Scientist: The target is a sulfurtransferase TusA family protein from Endobacter medicaginis.

Target sequence: MQRMDPLLDLTAERCPMTFVRVRLALDSLPAPATLHVRLRDPQAVGNVTRSATALGCTVSAAAPRDDGDAVLTIRKPISSRQTG

Starting antibody Fv, numbered sequentially along each chain: VH: EVKLHQSGAELVNPGASVKISCKAPGYNVAELLLEWVKQRPGHGLEWIGEIYPLYNVINYNEKFKDKATFTADTSSNTAYMQLSSLTSDDSAVYYCAKQAFKYWGQGTTVTVSS VL: DIELTQSPSSMYASLGERVTITCKASQDIMKLLNWFQQKPGKSPKTLIYHTSKLKDGVPSRFSGSGSGQDYSLIISSLEFEDMGIYYCLQLFDLPLTFGGGTKLELK

Modelled complex:
Amino acid sequence: MQRMDPLLDLTAERCPMTFVRVRLALDSLPAPATLHVRLRDPQAVGNVTRSATALGCTVSAAAPRDDGDAVLTIRKPISSRQTG
Amino acid sequence: EVKLHQSGAELVNPGASVKISCKAPGYNVAELLLEWVKQRPGHGLEWIGEIYPLYNVINYNEKFKDKATFTADTSSNTAYMQLSSLTSDDSAVYYCAKQAFKYWGQGTTVTVSS
Amino acid sequence: DIELTQSPSSMYASLGERVTITCKASQDIMKLLNWFQQKPGKSPKTLIYHTSKLKDGVPSRFSGSGSGQDYSLIISSLEFEDMGIYYCLQLFDLPLTFGGGTKLELK
């Protein structure tokens, strides 16, 4: 692995708990940061993408999975750790 | 400016199908989670479902799973919603949206004639 | 399905009034709630996302608050251009669901 960015494996989780776990992981990271999230449930892919976007993060396409799992790359912006 | 552009109004016969397009200039449609919404007078707004083409993810509202079909064409950079077996209940304005509904298309009016 | 109940369903208000519109969810939605304005013949316009984050270009007289099941949209000083229908939307769980709307009319 060329990077030390954390990977959160949520393939055993389903909506809405997947978002709860992503939120906790993002809160524990400094800003800026990158979090990779592995998901199996198609509803969770939609939920995590929408929820992370609503939090002000950027969700970008990671490489598609051979096994059908999705890996989302969530980028926490510089200002996210400072709430007004 | 970030806008979604939808295809124009449709007047269609009962029992037919219609295909509504949604474009996001400046974005690769395959990398977007796109939402589809129905609005009828007196019935408010209803979420039809969503498509995330890169991950081959499609989530339908159960109410619409036999009515709507989502596709995306990467060569034309266009997302589509097809509505089948049209009835008067399908007469509505249909919207696409992106980025957790921060941006909405202008809407496509579908009128099913009697 | 998560049900959103908006109150009031319609209201009249005067220019300069403080207007409050509420949205109550049938369960905790963890602040994943958007507010939209829709004027006749137009598409919805997003005002607020994630309960309280003002979308760029939306006047600062709009604000949102809430947590758990209870959310509010506030217009601090009503202007004529604020007439229309206001909707909430929960983004917490599928199917995504909208509130029934609040029609805001000039008194």

All structures and outcomes here are computational predictions, and none comes from an assay.

Is this binder improved by L to Y at heavy position 54?

Colleague: It appears so, in the prediction. In CDR-H2, the leucine rests against target A61 and P64. Tyrosine keeps those contacts, reaches R65 and hydrogen-bonds to the backbone of A63, while its own backbone bonds to R65. A ring with a polar tip seems to suit this loop. This variant becomes the parent.

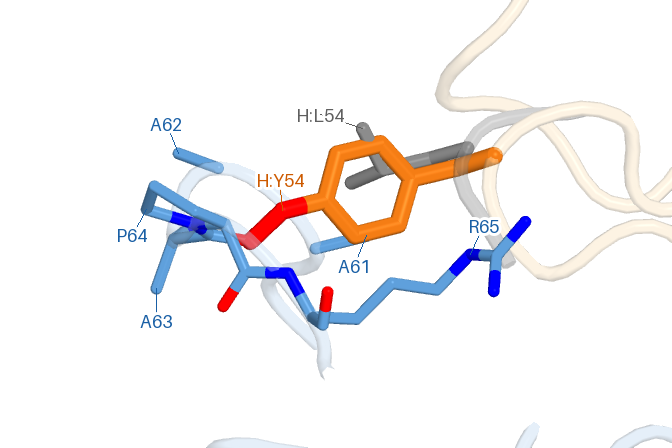
L to Y at heavy position 54 beside target A61 to R65, with the old side chain gray, the new one orange and the target blue. These views use one predicted model apiece and draw its polar contacts as dashes; the description keeps to bonds found in a majority of the models.

Scientist: Say whether Y to K at that position hurts or helps.

Colleague: It hurts predicted binding. Lysine touches target A61 and bonds to its backbone, but loses A63, P64 and R65. A flexible chain probably covers the loop less well than a ring.

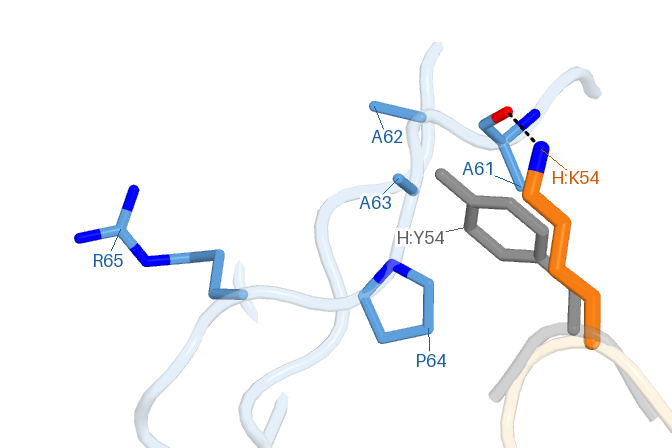
Y to K at heavy position 54, with target A61 to R65.

Scientist: Is binding impaired by V to A at heavy position 57, F to V at heavy 101 and F to L at light 92 together?

Colleague: Yes, the prediction is weaker. Heavy A57 still meets target P42 and V45, heavy V101 loses a marginal contact with R50, and light L92 trades P16 and a backbone bond to N47 for F19. Each side chain shrinks, which may loosen the fit, but no single change can be blamed.

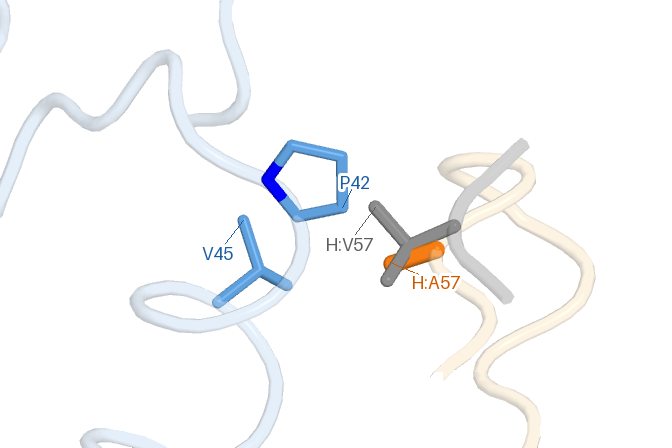
V to A at heavy position 57, with target P42 and V45.

Scientist: Do Y to T at heavy position 55, Y to D at light 49 and L to F at light 96 favour binding or disfavour it?

Colleague: They strongly disfavour it, and the prediction no longer settles on a reliable complex. In the parent, heavy Y55 lies against target V45, A61, R65, A70 and L72, light Y49 grazes A54, and light L96 sits against R50. Which change matters is unclear.

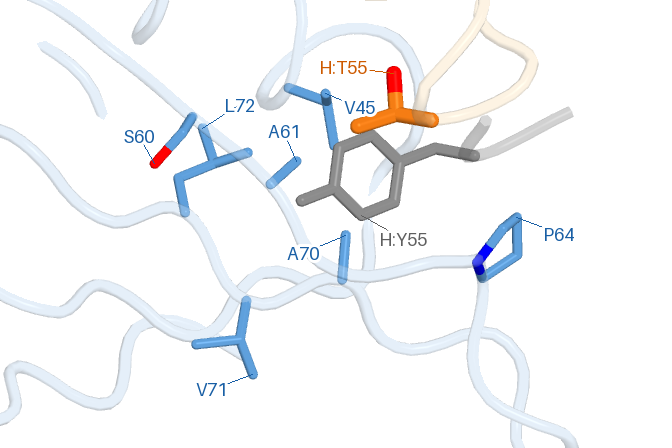
Y to T at heavy position 55, with target V45, A61, A70 and L72.

Scientist: What's the verdict on Y to R at heavy position 54?

Colleague: Unfavourable, with weaker predicted binding. Arginine keeps only target A61, giving up tyrosine's hydrogen bonds and its contact with P64. Like lysine, it brings positive charge near target R65, which may add to the cost. Tyrosine stays.

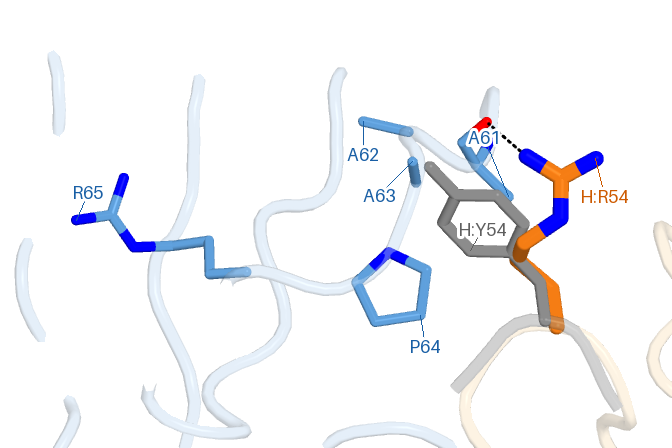
Y to R at heavy position 54, with target A61 to R65.

Scientist: Does F to Q at light position 92 improve the binder?

Colleague: It appears not; predicted binding worsens. In CDR-L3, phenylalanine lies against target P16, and its backbone bonds to N47. Glutamine only brushes N47, and neighbouring light L91 and D93 lose contacts too. Aromatic rings stack well on proline, which may explain the preference.

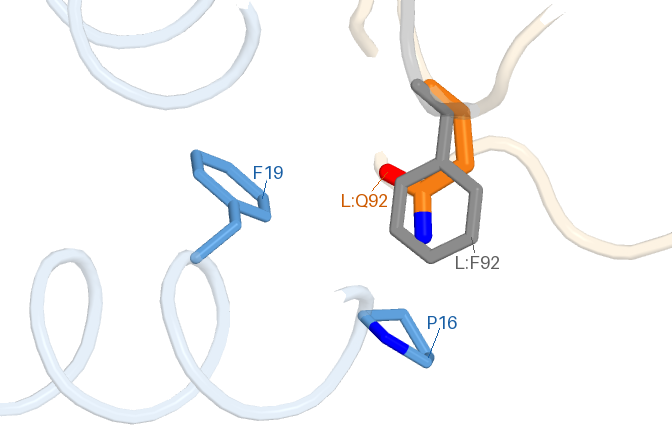
F to Q at light position 92, with target P16 and F19.

Scientist: Does E to R at heavy position 31 hurt or help?

Colleague: Neither, in the prediction. This CDR-H1 glutamate has no lasting contact, and arginine merely skims target A61, so the reversed charge probably has little to act on. The parent stays.

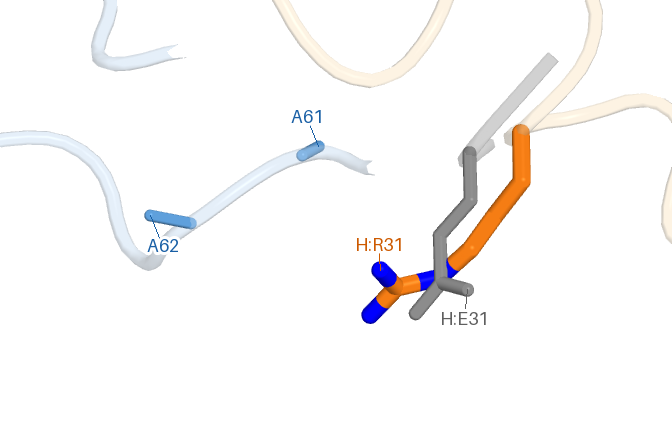
E to R at heavy position 31, with target A61 and A62.

Scientist: Does N to Q at heavy position 56 impair binding?

Colleague: No; predicted binding is left intact. Both amides only graze target R65 from CDR-H2, so the extra length seems to add nothing. The change is not kept.

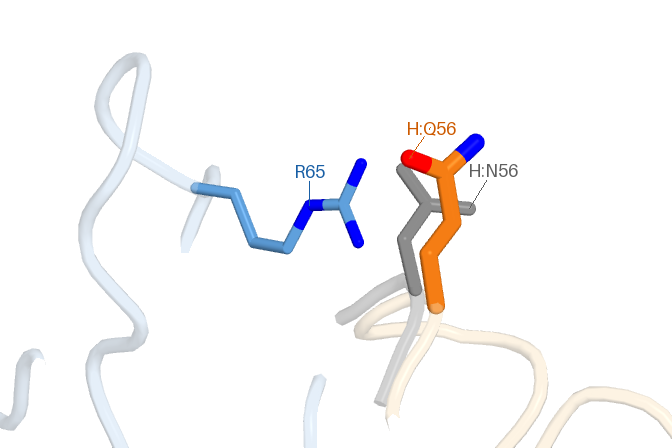
N to Q at heavy position 56, with target R65.

Scientist: Does K to E at light position 53 favour binding or disfavour it?

Colleague: Neither, it seems from the model. The CDR-L2 lysine has only a faint contact with target L55, and glutamate has no steady partner. Little is lost, and the parent keeps lysine.

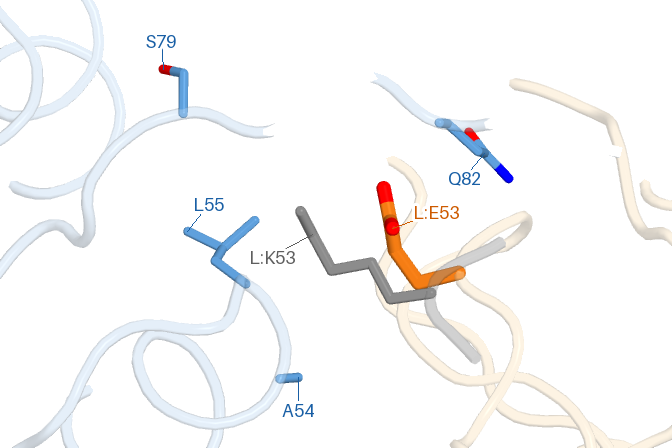
K to E at light position 53, with target A54, L55, S79 and Q82.

Scientist: What's the verdict on L to I at heavy position 33?

Colleague: Very unfavourable, with much weaker predicted binding. Both residues sit in CDR-H1 against target G46, T49 and R50. Heavy N59 loses its bond to the backbone of target P42, while the light chain gains contacts, so the contacts hardly explain so large a drop. Isoleucine branches closer to the backbone and may fit this helix face poorly.

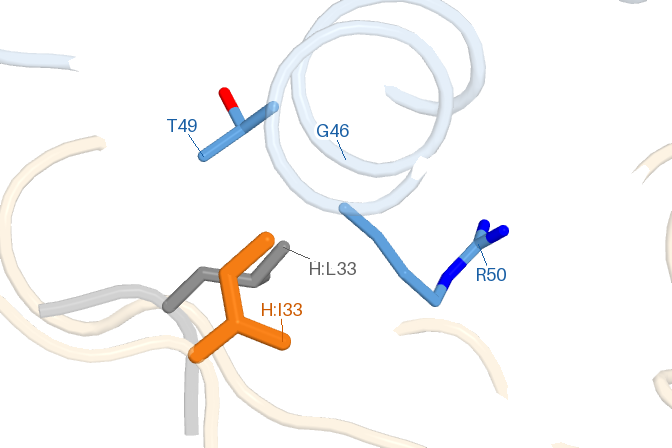
L to I at heavy position 33, with target G46, T49 and R50.

Scientist: Is the binder improved by A to W at heavy position 100?

Colleague: It appears not; predicted binding worsens sharply, with no dependable placement on the target. This CDR-H3 alanine nestles against target R50, T53 and A54, where there is probably no room for tryptophan.

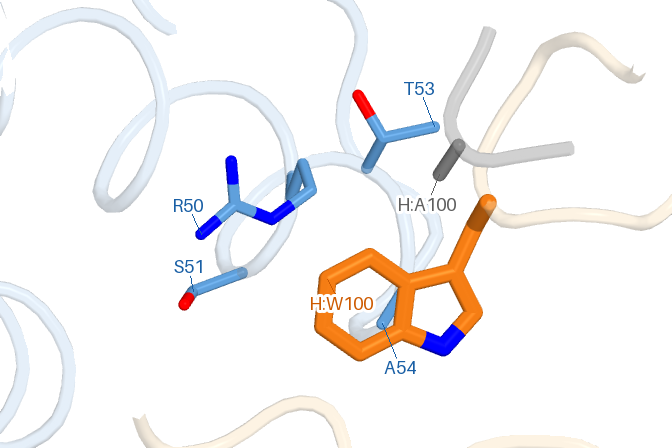
A to W at heavy position 100, with target R50, S51, T53 and A54.

Scientist: Say whether H to Y at light position 50 hurts or helps.

Colleague: It helps predicted binding. The CDR-L2 histidine touches target A54 and L55. Tyrosine keeps L55 and hydrogen-bonds to R23, plausibly thanks to its longer reach. Light M30 also settles against target F19 and V20, and heavy K102 bonds to the backbone of T53, though light L91 loses a bond to S51. This is the new parent.

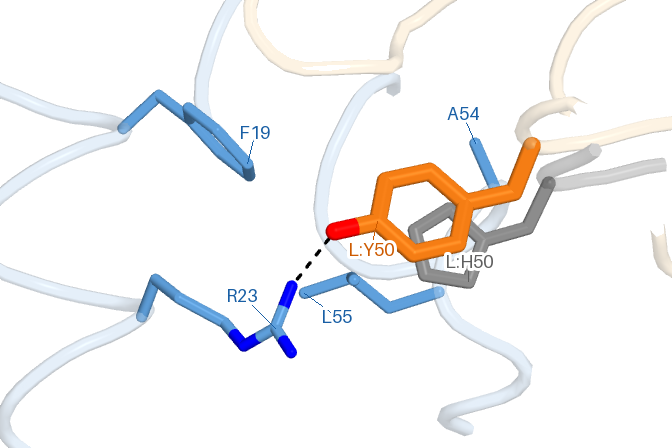
H to Y at light position 50, with target F19, R23, A54 and L55.

Scientist: Is binding impaired by E to T at heavy position 50, F to W at heavy 101 and L to Y at light 32?

Colleague: Yes, severely in the prediction, which finds no convincing binding arrangement. Heavy E50's salt bridge to target R50 is removed, and larger rings replace heavy F101, at the edge of R50, and light L32, against F19 and S51. Lost charge pairing or crowding could be responsible.

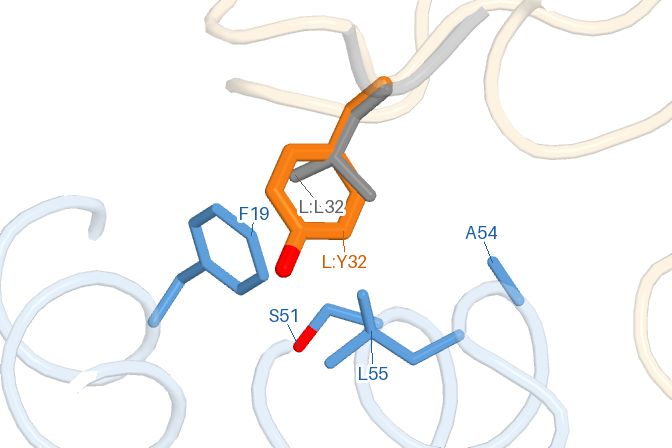
L to Y at light position 32, with target F19, S51, A54 and L55, the variant overlaid on the parent's pose.

Scientist: Do L to S at light position 32, D to F at light 93 and L to D at light 96 favour binding?

Colleague: They heavily disfavour it in the model. Light S32 loses target S51 and scarcely reaches F19, while light F93 touches P16 as aspartate did. Light D96 forms a salt bridge with target R50, yet that does not rescue the variant. Light M30 also loses F19 and V20. Reduced hydrophobic packing is a plausible cause, though the changes cannot be separated.

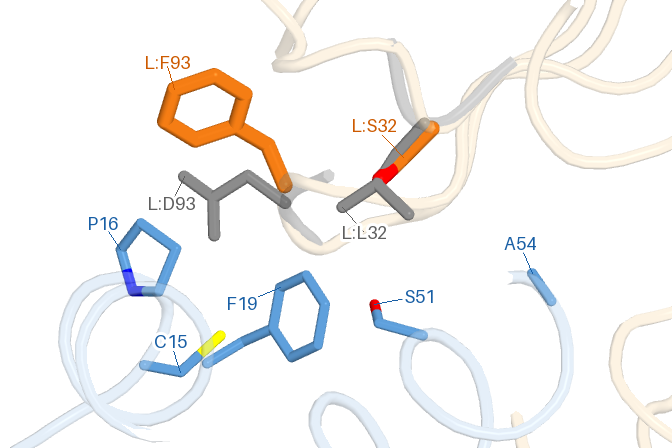
L to S at light position 32 and D to F at light 93, with target C15, P16, F19, S51 and A54.

Scientist: What's the verdict on Y to D at light position 50?

Colleague: Unfavourable; binding is expected to weaken. Aspartate keeps target L55 but loses the bond to R23, which light M30's backbone now contacts. Light M30 also leaves target F19, and heavy K102 loses T53. Despite a charge that complements arginine, aspartate is probably too short.

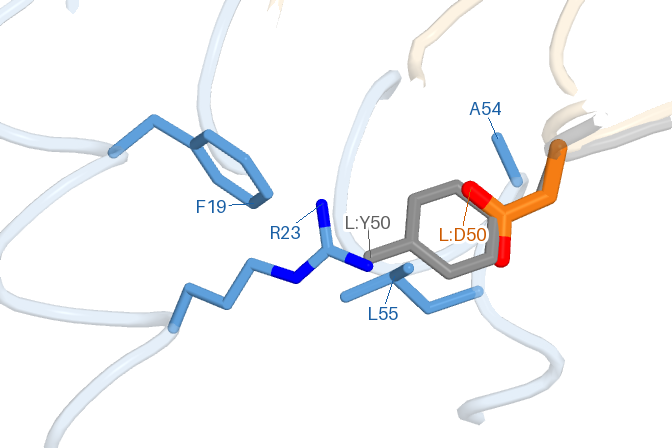
Y to D at light position 50, with target F19, R23, A54 and L55.

Scientist: Is the binder improved by N to T at heavy position 28, Y to I at heavy 55 and L to I at light 91?

Colleague: It appears so; predicted binding strengthens, and all are kept. Heavy 28 has no steady contact either way. Heavy I55 retains only target A61, giving up V45, A70, L72 and tyrosine's hydrogen bonds, and light I91 only brushes R50, where leucine packed, and A54.

Meanwhile, heavy A30 and Y52 gain bonds to the backbone of target A61, and heavy E31 meets S60, although heavy L33, A100 and K102 lose contacts. The heavy loops may sit better along that strand, but no change can be credited alone.

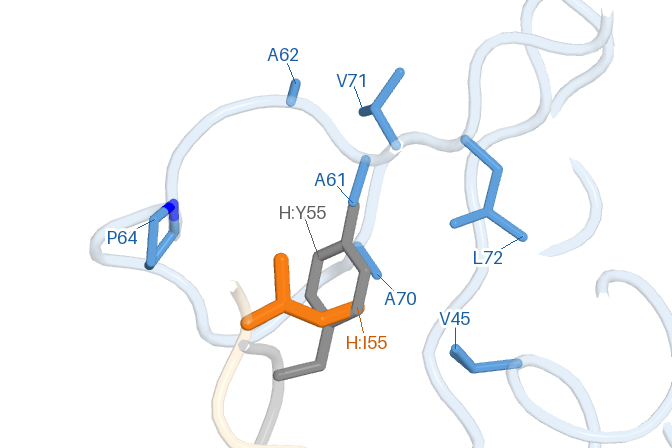
Y to I at heavy position 55, with target V45, A61, A70 and L72.

Scientist: Which design is best overall?

Colleague: That variant, which is predicted to bind far better than the start, with a confidently modelled interface. It carries heavy T28, Y54 and I55, and light Y50 and I91.

Its sequence: VH: EVKLHQSGAELVNPGASVKISCKAPGYTVAELLLEWVKQRPGHGLEWIGEIYPYINVINYNEKFKDKATFTADTSSNTAYMQLSSLTSDDSAVYYCAKQAFKYWGQGTTVTVSS VL: DIELTQSPSSMYASLGERVTITCKASQDIMKLLNWFQQKPGKSPKTLIYYTSKLKDGVPSRFSGSGSGQDYSLIISSLEFEDMGIYYCLQIFDLPLTFGGGTKLELK

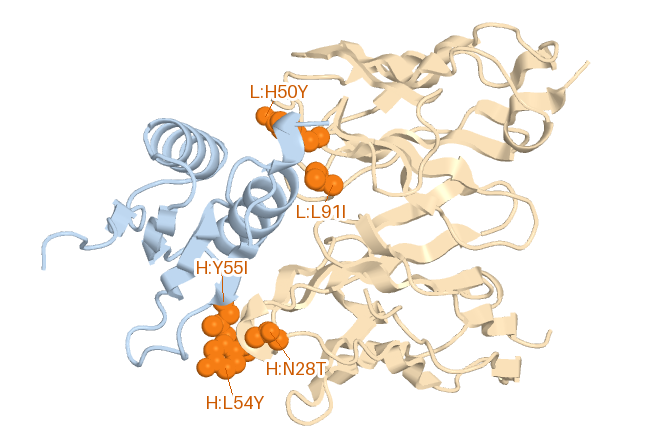
The whole final complex, with the target pale blue, the binder pale orange and side chains that differ from the start as orange spheres.

Scientist: What does this target want from a binder?

Colleague: The predictions favour a close fit around the helix bearing target R50, with acidic heavy E35 and E50 pairing with that arginine and light L96 against it. Beside the helix, they favour leucine at heavy 33 and a small residue at heavy 100.

They also favour tyrosine at heavy 54 along the target loop after A61, tyrosine at light 50 reaching target R23, and phenylalanine at light 92 on target P16. Heavy Y52 and V57 cover target V45, and light M30 and L32 cover F19, though none of these is changed alone. Heavy 31, heavy 56 and light 53 tolerate the changes tried, and heavy 55 need not be aromatic.

The predictions argue against isoleucine at heavy 33, bulk at heavy 100, positive side chains at heavy 54, glutamine at light 92 and aspartate at light 50. Here, shape and reach seem to matter more than adding a complementary charge.